The target is a protein annotated as a galectin, from an unclassified Caudoviricetes virus, and the sequence may be just one domain of it. Its site combines an exposed strand edge, a neighbouring loop and a patch of hydrophobic side chains.

Target sequence: MFEAGKQYLGKYSNRIIEVICVGEATSFVKLIRDSATVPPCQREFLIDKHDYGSWTEYTPPKVHTEEIVVGLRDDSDFMFRVNGSVVRQLVGRIRLTYTEGGKLAVEVLE

Starting design, a 71-residue minibinder: GEVIEGFMRINDNWYLKATYRRDGSRESMTVRAIPASELPRDRSRARLTPDQRRVALRLMAALLQAYAESQ

Modelled complex:
């Protein structure tokens, strides 16, 4: 049911835990998501095996990040205007962050 | 006021349009889809000031984000 080193999502909460070790009747876990909602002394606790069914296995999404130089080219999918006049030159750097199963995040670097 | 517009092609028939407007201390940015027939055909040229360049890059980021969310 629980395995040490694996993470679990509460079926009835927005909490994510990581199992530190598994005992015969309980498991010792640490709170990964929503840890800021509890004092530090409560961020590690025991879960009774009768409550294991309240949790489901959680795999963190992979995150990929790259930085690219972007600009306007003849075959560009982009066009820009300032006060109605077409911009012919635009060069910059952006950071792209891809979260597996999530949204593309785009950040302007300069 | 100042108006900066960005357009990104989705396909042959549709574009995304991001618009930045500044009027005094008020600023706004919107993104919407437009048909290709509404794409402007102006041939005039412009250079960006450094501040305008920063805004144009912000519009590019908003367009890319909107495109990714539509996929």
């Amino acid at each position: 049911m629980f395995e040490a080193g694996k993470q679990y999502l509460g079926k009835y909460s927005n909490r994510i835990i990581e199992v530190i070790c598994v005992g015969e009747a309980t498991s010792f876990v640490k709170l990964i998501r929503d840890s800021a909602t509890v004092p530090p002394c409560q961020r590690e606790f025991l879960i009774d095996k009768h409550d294991y069914g309240s949790w489901t296995e959680y795999t963190p999404p992979k995150v990929h990040t790259e930085e690219i130089v972007v600009g306007l080219r003849d075959d560009s999918d982009f066009m820009f205007r300032v006060n109605g006049s077409v911009v012919r030159q635009l060069v910059g750097r952006i950071r792209l962050t891809y979260t597996e199963g999530g949204k593309l995040a785009v950040e302007v670097l300069e | 006021g100042e108006v900066i517009e960005g357009f990104m092609r989705i396909n042959d028939n549709w574009y995304l349009k991001a618009t930045y407007r500044r009027d005094g201390s008020r600023e706004s940015m919107t993104v919407r889809a437009i048909p290709a027939s509404e794409l402007p055909r102006d041939r005039s040229r412009a250079r960006l000031t450094p501040d305008q360049r920063r805004v144009a890059l912000r519009l590019m980021a908003a367009l890319l984000q909107a495109y990714a969310e539509s996929q």

The binder's first strand pairs with the target's backbone between D77 and N83, a binder loop runs beside target S85 to R88, and a binder helix covers target F78, F80, L90 and V106. All structures and binding outcomes here are computed predictions, and none comes from an experiment. Each trial mutates the incumbent, meaning the best binder design so far.

Trial 1. What does L57->M do in the binder's helix?

Result: The variant is a better predicted binder and becomes the incumbent. Methionine lies against target L90, G92 and V108, just as leucine does. Its longer, unbranched chain may fit this surface more comfortably, though the contacts alone do not explain the gain.

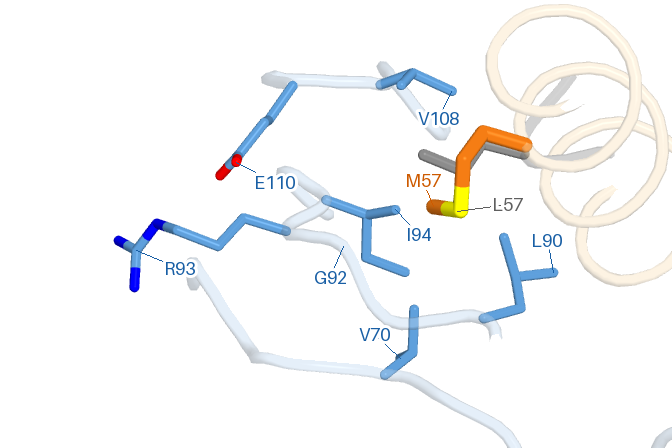
L57->M is shown near target L90, G92 and V108, with the old side chain gray, the new one orange and target residues blue. Here and below, any dashes link polar atoms that lie close in one sampled model; the text counts only contacts that most of the models share.

Trial 2. How does E2->D + L39->E + A56->V + Q65->M fare?

Result: It is a poorer predicted binder. Binder D2 gains a hydrogen bond to target N83, V56 keeps alanine's partners, and M65 trades a hydrogen bond to target L104 for packing against A105 and V106. In the binder's loop, E39 loses leucine's contact with target M79. Putting a charge at that hydrophobic contact is one plausible cost.

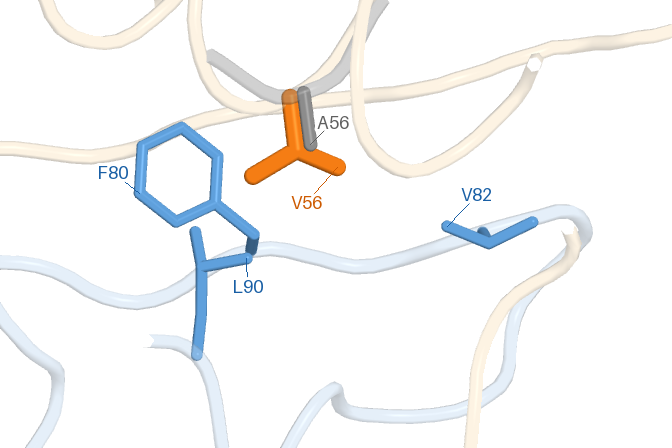
A56->V is shown beside target F80, V82 and L90.

Trial 3. What follows from E5->Y + F7->I + M8->L + L63->I, mostly in the first strand?

Result: This is a much poorer predicted binder, with no reliable placement on the target. In the incumbent, E5 forms a salt bridge with target R81, F7 rests on M79, and M8 and L63 both meet target F78. Removing the charge while reshaping these hydrophobic contacts may loosen the strand pairing.

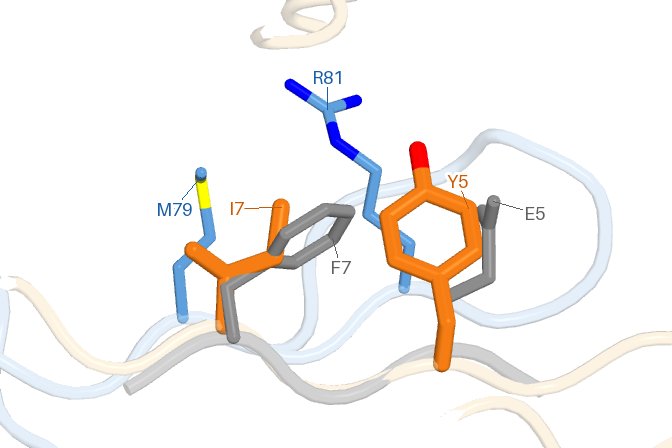
E5->Y and F7->I appear with target M79 and R81.

Trial 4. What is the effect of V3->E + I4->V + G6->L + R45->D?

Result: A far poorer predicted binder emerges, and its pose is uncertain. The incumbent's V3 hydrogen-bonds to target N83, I4 touches V82, and G6 grazes M79 and F80, where leucine might lack room. Aspartate at 45 would remove a like-charge encounter with target R88, but any benefit is hidden in this combination.

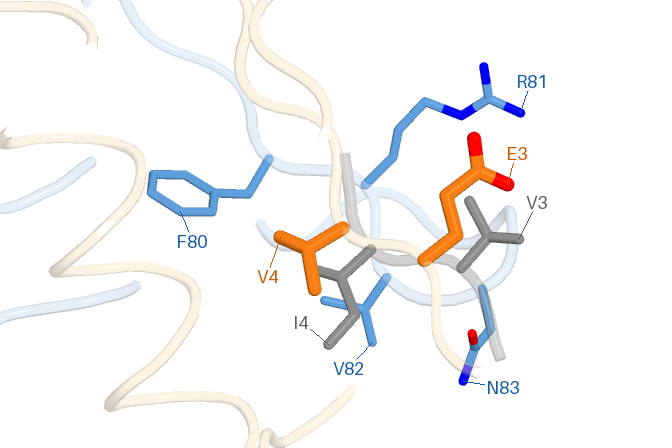
V3->E and I4->V are drawn along target F80 to N83.

Trial 5. How does D42->N + L48->F + L59->M + A61->L compare?

Result: The design is a much poorer predicted binder and cannot be placed with confidence. Beforehand, binder D42 contacts target V86, L48 meets V82 and V87, L59 meets F80, and A61 meets V106. Enlarging positions 48 and 61 could crowd these contacts, although neither change is tested alone.

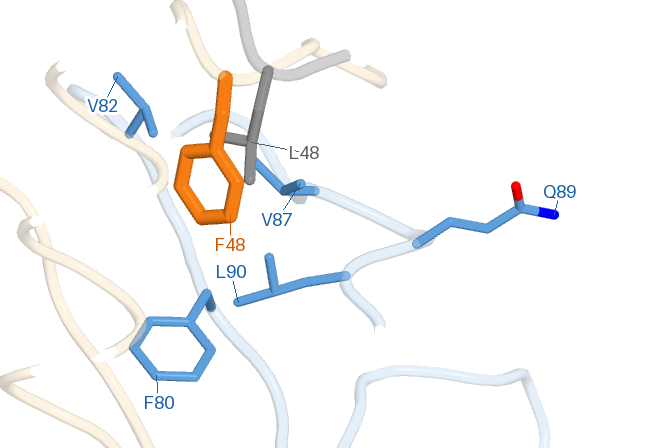
L48->F is shown among target F80, V82, V87 and L90.

Trial 6. What happens with Y67->F, near the end of the helix?

Result: It is a comparable predicted binder, and the mutation is not kept. Neither ring holds a steady contact with the target, so the hydroxyl seems to matter little here. A salt bridge appears between binder E69 and target K103 without a clear benefit.

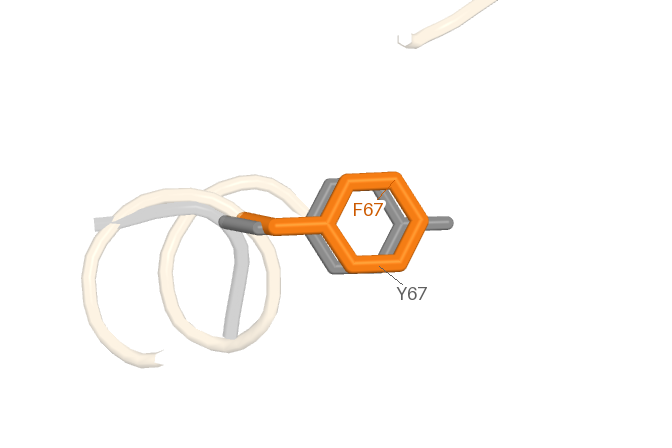
Y67->F is shown with no target residue near enough to draw.

Trial 7. What does M60->R do in the middle of the helix?

Result: Arginine makes this a far poorer predicted binder, with no dependable pose. Binder M60 sits among target V70, F78, F80 and L90. These nonpolar side chains offer little to replace the water around a charged group, so the cost of burying arginine is the likely cause.

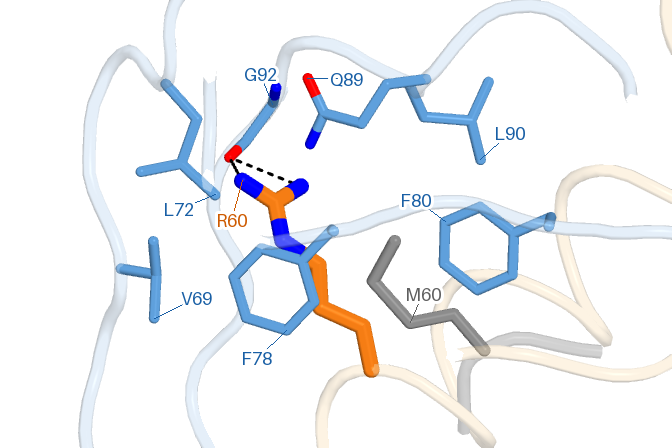
M60->R appears with target L72, F78, F80 and L90.

Trial 8. How does the loop mutation D42->Y fare?

Result: The variant is a poorer predicted binder. Binder D42 rests against target V86, whereas tyrosine only brushes it. A larger side chain does not guarantee more contact, and the short aspartate may better suit the shape of this loop.

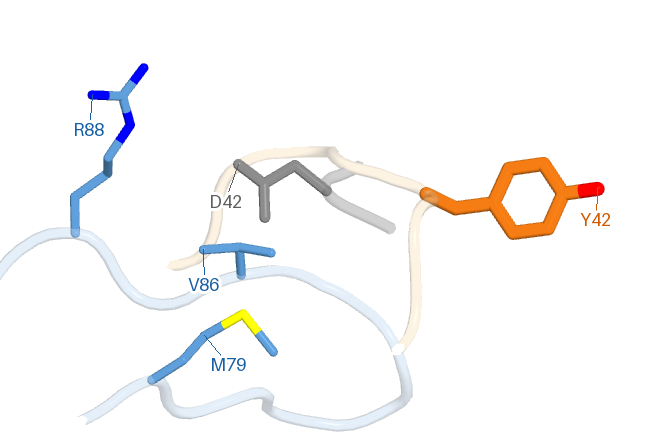
D42->Y is shown near target M79, V86 and R88.

Trial 9. What comes of V3->A + A46->R + R58->H + L63->Y?

Result: Together they give a much poorer predicted binder whose position is unresolved. The incumbent's small A46 lies against target S85 and pairs its backbone with V86, so arginine might disturb that close approach. Binder V3 at target N83, L63 at target F78 and the peripheral R58 also change, leaving the cause open.

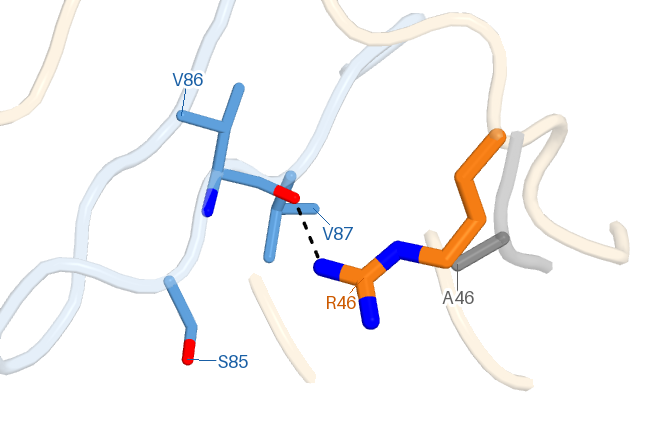
A46->R is drawn beside target S85, V86 and V87.

Trial 10. What about I4->L + E5->L + P40->S + R47->Q?

Result: This is a far poorer predicted binder, lacking a trustworthy pose. In the incumbent, I4 touches target V82, E5 pairs with the charge of target R81, and P40 lies on M79 and R81, while binder R47 has no steady partner. Losing both the salt bridge and proline's rigidity may unsettle the region around target R81.

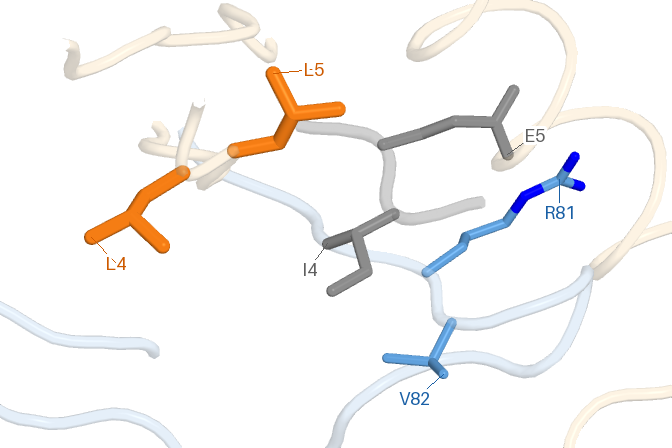
E5->L and I4->L are shown with target R81 and V82, the variant overlaid on the earlier design's pose.

Trial 11. How does the helix take M60->Y?

Result: The design is a much poorer predicted binder. Tyrosine keeps target V70 and F78 and reaches L72, but gives up F80 and L90. Farther away, binder V3 and S44 lose hydrogen bonds to target N83 and S85. The polar hydroxyl may sit badly in this hydrophobic pocket and shift the binder.

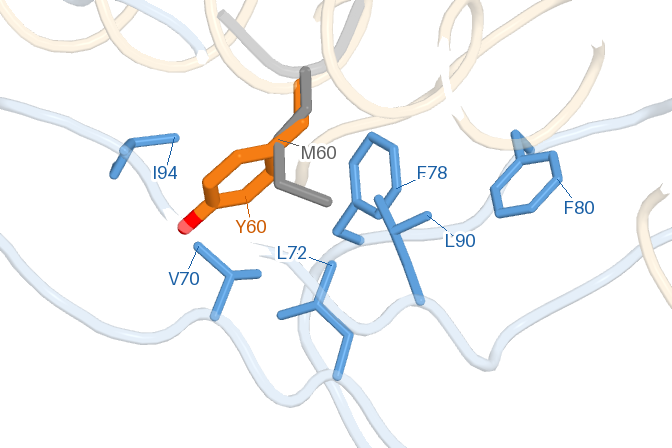
M60->Y appears among target V70, L72, F78, F80 and L90.

Trial 12. What is the effect of F7->M + S44->N + M60->F + Y67->F?

Result: It is a better predicted binder, and all four mutations enter the incumbent. Binder F60 contacts target V70, L72, F78 and F80, exchanging L90 for L72. Binder M7 and N44 preserve backbone pairing with target M79 and V86, though the hydrogen bond to S85 goes, and F67 has no steady partner.

Elsewhere, binder R9 gains a salt bridge to target D77 and binder Y15 engages S76, while the E5 salt bridge to target R81 and some packing by binder P40 and A56 disappear. Phenylalanine plausibly fills the pocket without burying a hydroxyl, but this trial cannot credit any one mutation.

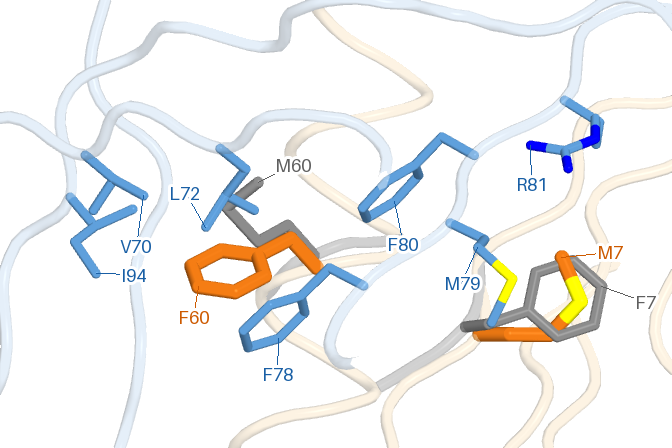
M60->F and F7->M are shown with target V70, L72, F78, M79 and F80.

Trial 13. What does L39->V do in the loop?

Result: Valine yields a poorer predicted binder. It still touches target M79, and new contacts appear elsewhere, including a hydrogen bond between binder P40 and target R81. The contacts do not explain the decline, though leucine's longer reach may give a better fit.

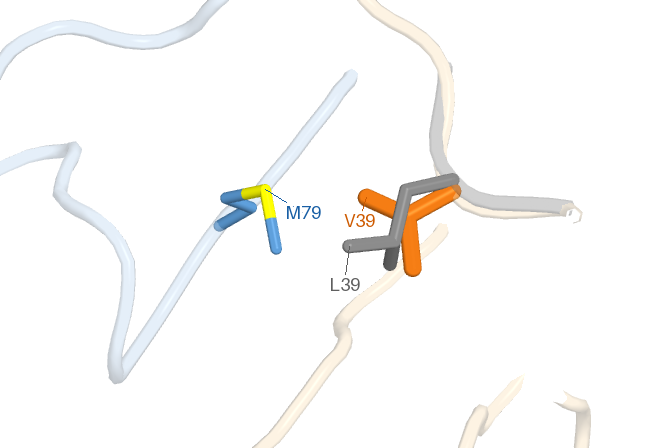
L39->V is shown beside target M79, with the old binder overlaid on the new pose.

Trial 14. How does I4->W + M57->F + R58->I + F60->S compare?

Result: The variant is a far poorer predicted binder and has no reliable pose. Serine is probably too small and polar to replace binder F60 among target V70, L72, F78 and F80. The larger rings at binder positions 4 and 57 might also crowd target V82 and L90, while the original R58 only skims target V108.

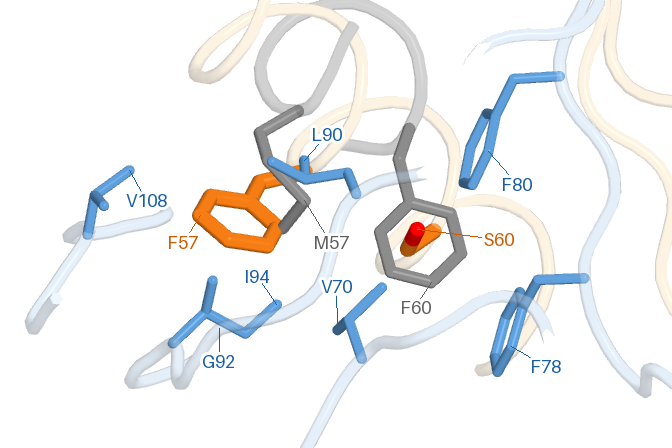
M57->F and F60->S appear with target V70, F78, F80, L90 and V108.

Trial 15. What follows from M7->F + N44->S + M57->L + F67->Y?

Result: A poorer predicted binder follows, despite added contacts. Binder F7 reaches target R81, S44 hydrogen-bonds to S85, L57 keeps methionine's partners, and Y67 finds target C21, G23, T26 and S27. This sequence is the starting design with only M60->F, so at least one of the four reverted residues contributes to the incumbent. Trial 1 makes M57 a candidate.

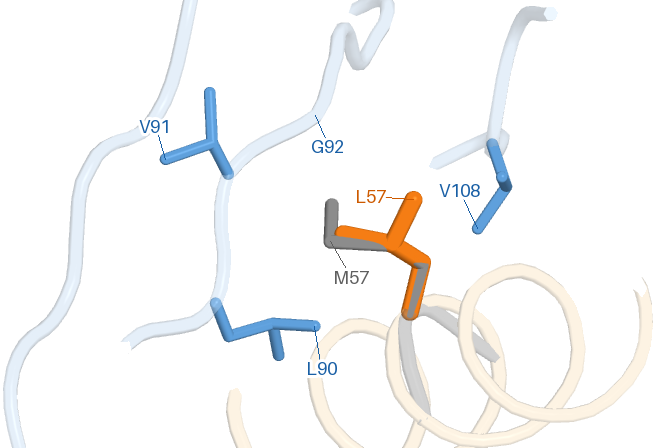
M57->L is drawn near target L90, V91, G92 and V108, with the old binder superposed on the new pose.

Trial 16. What happens with M7->R in the first strand?

Result: It is a much poorer predicted binder. Arginine retains backbone pairing and packing with target M79 and adds a hydrogen bond to the backbone of target D75. However, binder Y15 and L39 both lose contact with M79, suggesting that the charge disrupts a small hydrophobic cluster.

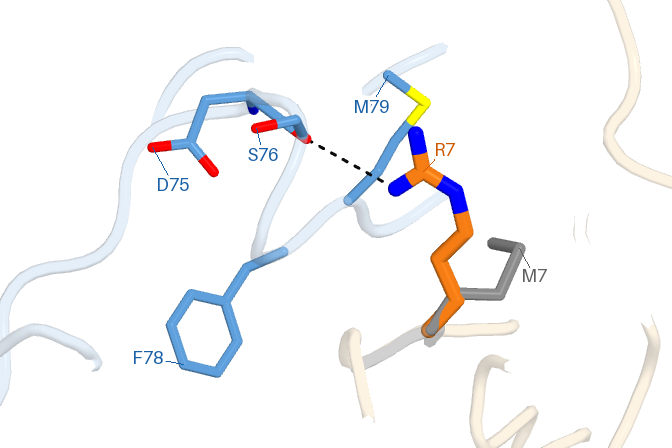
M7->R is shown with target D75, S76, F78 and M79, the old binder placed on the new pose.

Trial 17. How does the loop respond to P40->W?

Result: The design is a poorer predicted binder. Proline's packing against target R81 gives way to a backbone hydrogen bond, and binder I4 loses target V82. Binder M7 gains contact with R81 and binder R41 forms a salt bridge to target D74, but these apparently do not compensate. Proline may help hold the loop in shape.

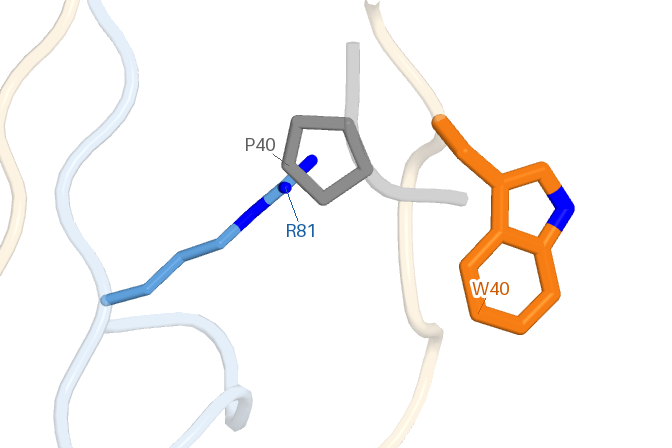
P40->W appears beside target R81.

Trial 18. What comes of R9->Q + Q52->M + R54->A + Q65->L?

Result: The combination is a far poorer predicted binder. Binder M52 settles against target V82 and L65 spreads over L104, A105 and V106, while A54 gives up only a faint contact with E110. Binder Q9 keeps its backbone pairing with target D77 but loses the salt bridge and packing, and binder Y15 detaches from S76 and M79. Those losses may outweigh the added helix contacts.

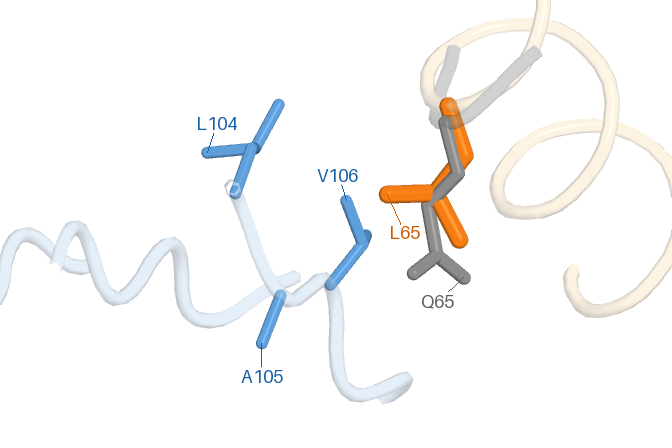
Q65->L is shown against target L104, A105 and V106.

The best design is the incumbent from trial 12, carrying F7->M + S44->N + L57->M + M60->F + Y67->F. It is a far better predicted binder than the start, and its interface is modelled with confidence.

Final sequence: GEVIEGMMRINDNWYLKATYRRDGSRESMTVRAIPASELPRDRNRARLTPDQRRVAMRLFAALLQAFAESQ

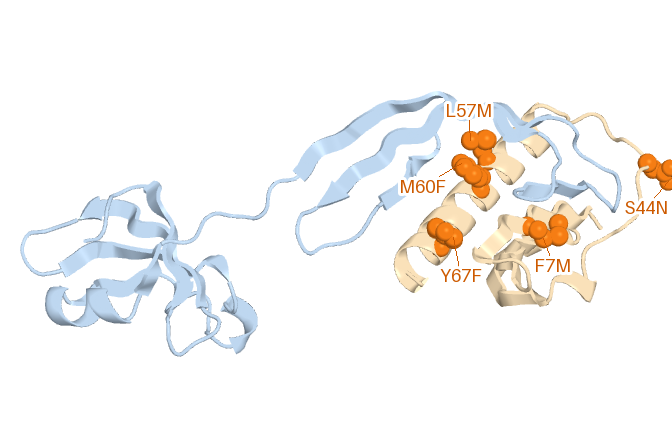
The final complex is shown with the target pale blue, the binder pale orange and side chains that differ from the start as orange spheres.

The predictions favor a binder that pairs backbones with this target and covers its hydrophobic patch. Binder positions 3, 5, 7 and 9 pair with target N83, R81, M79 and D77, while positions 44 and 46 pair with target V86. Around target M79, the preferred arrangement is a nonpolar residue at binder position 7, supported by Y15 and L39. Nearby, binder R9 complements target D77, and the loop does better with P40 and D42 than with the large aromatics tried there.

On the helix, the predictions favor methionine at 57 against target L90, G92 and V108, and a large, fully nonpolar residue at 60, phenylalanine in the best design, against target V70, L72, F78 and F80. Binder A61, L64, Q65 and A68 extend the cover to target V106 and L104. They disfavor a positive charge at 7 or 60, a hydroxyl at 60, a shorter side chain at 39, and new peripheral contacts that come at the expense of the cluster around target M79.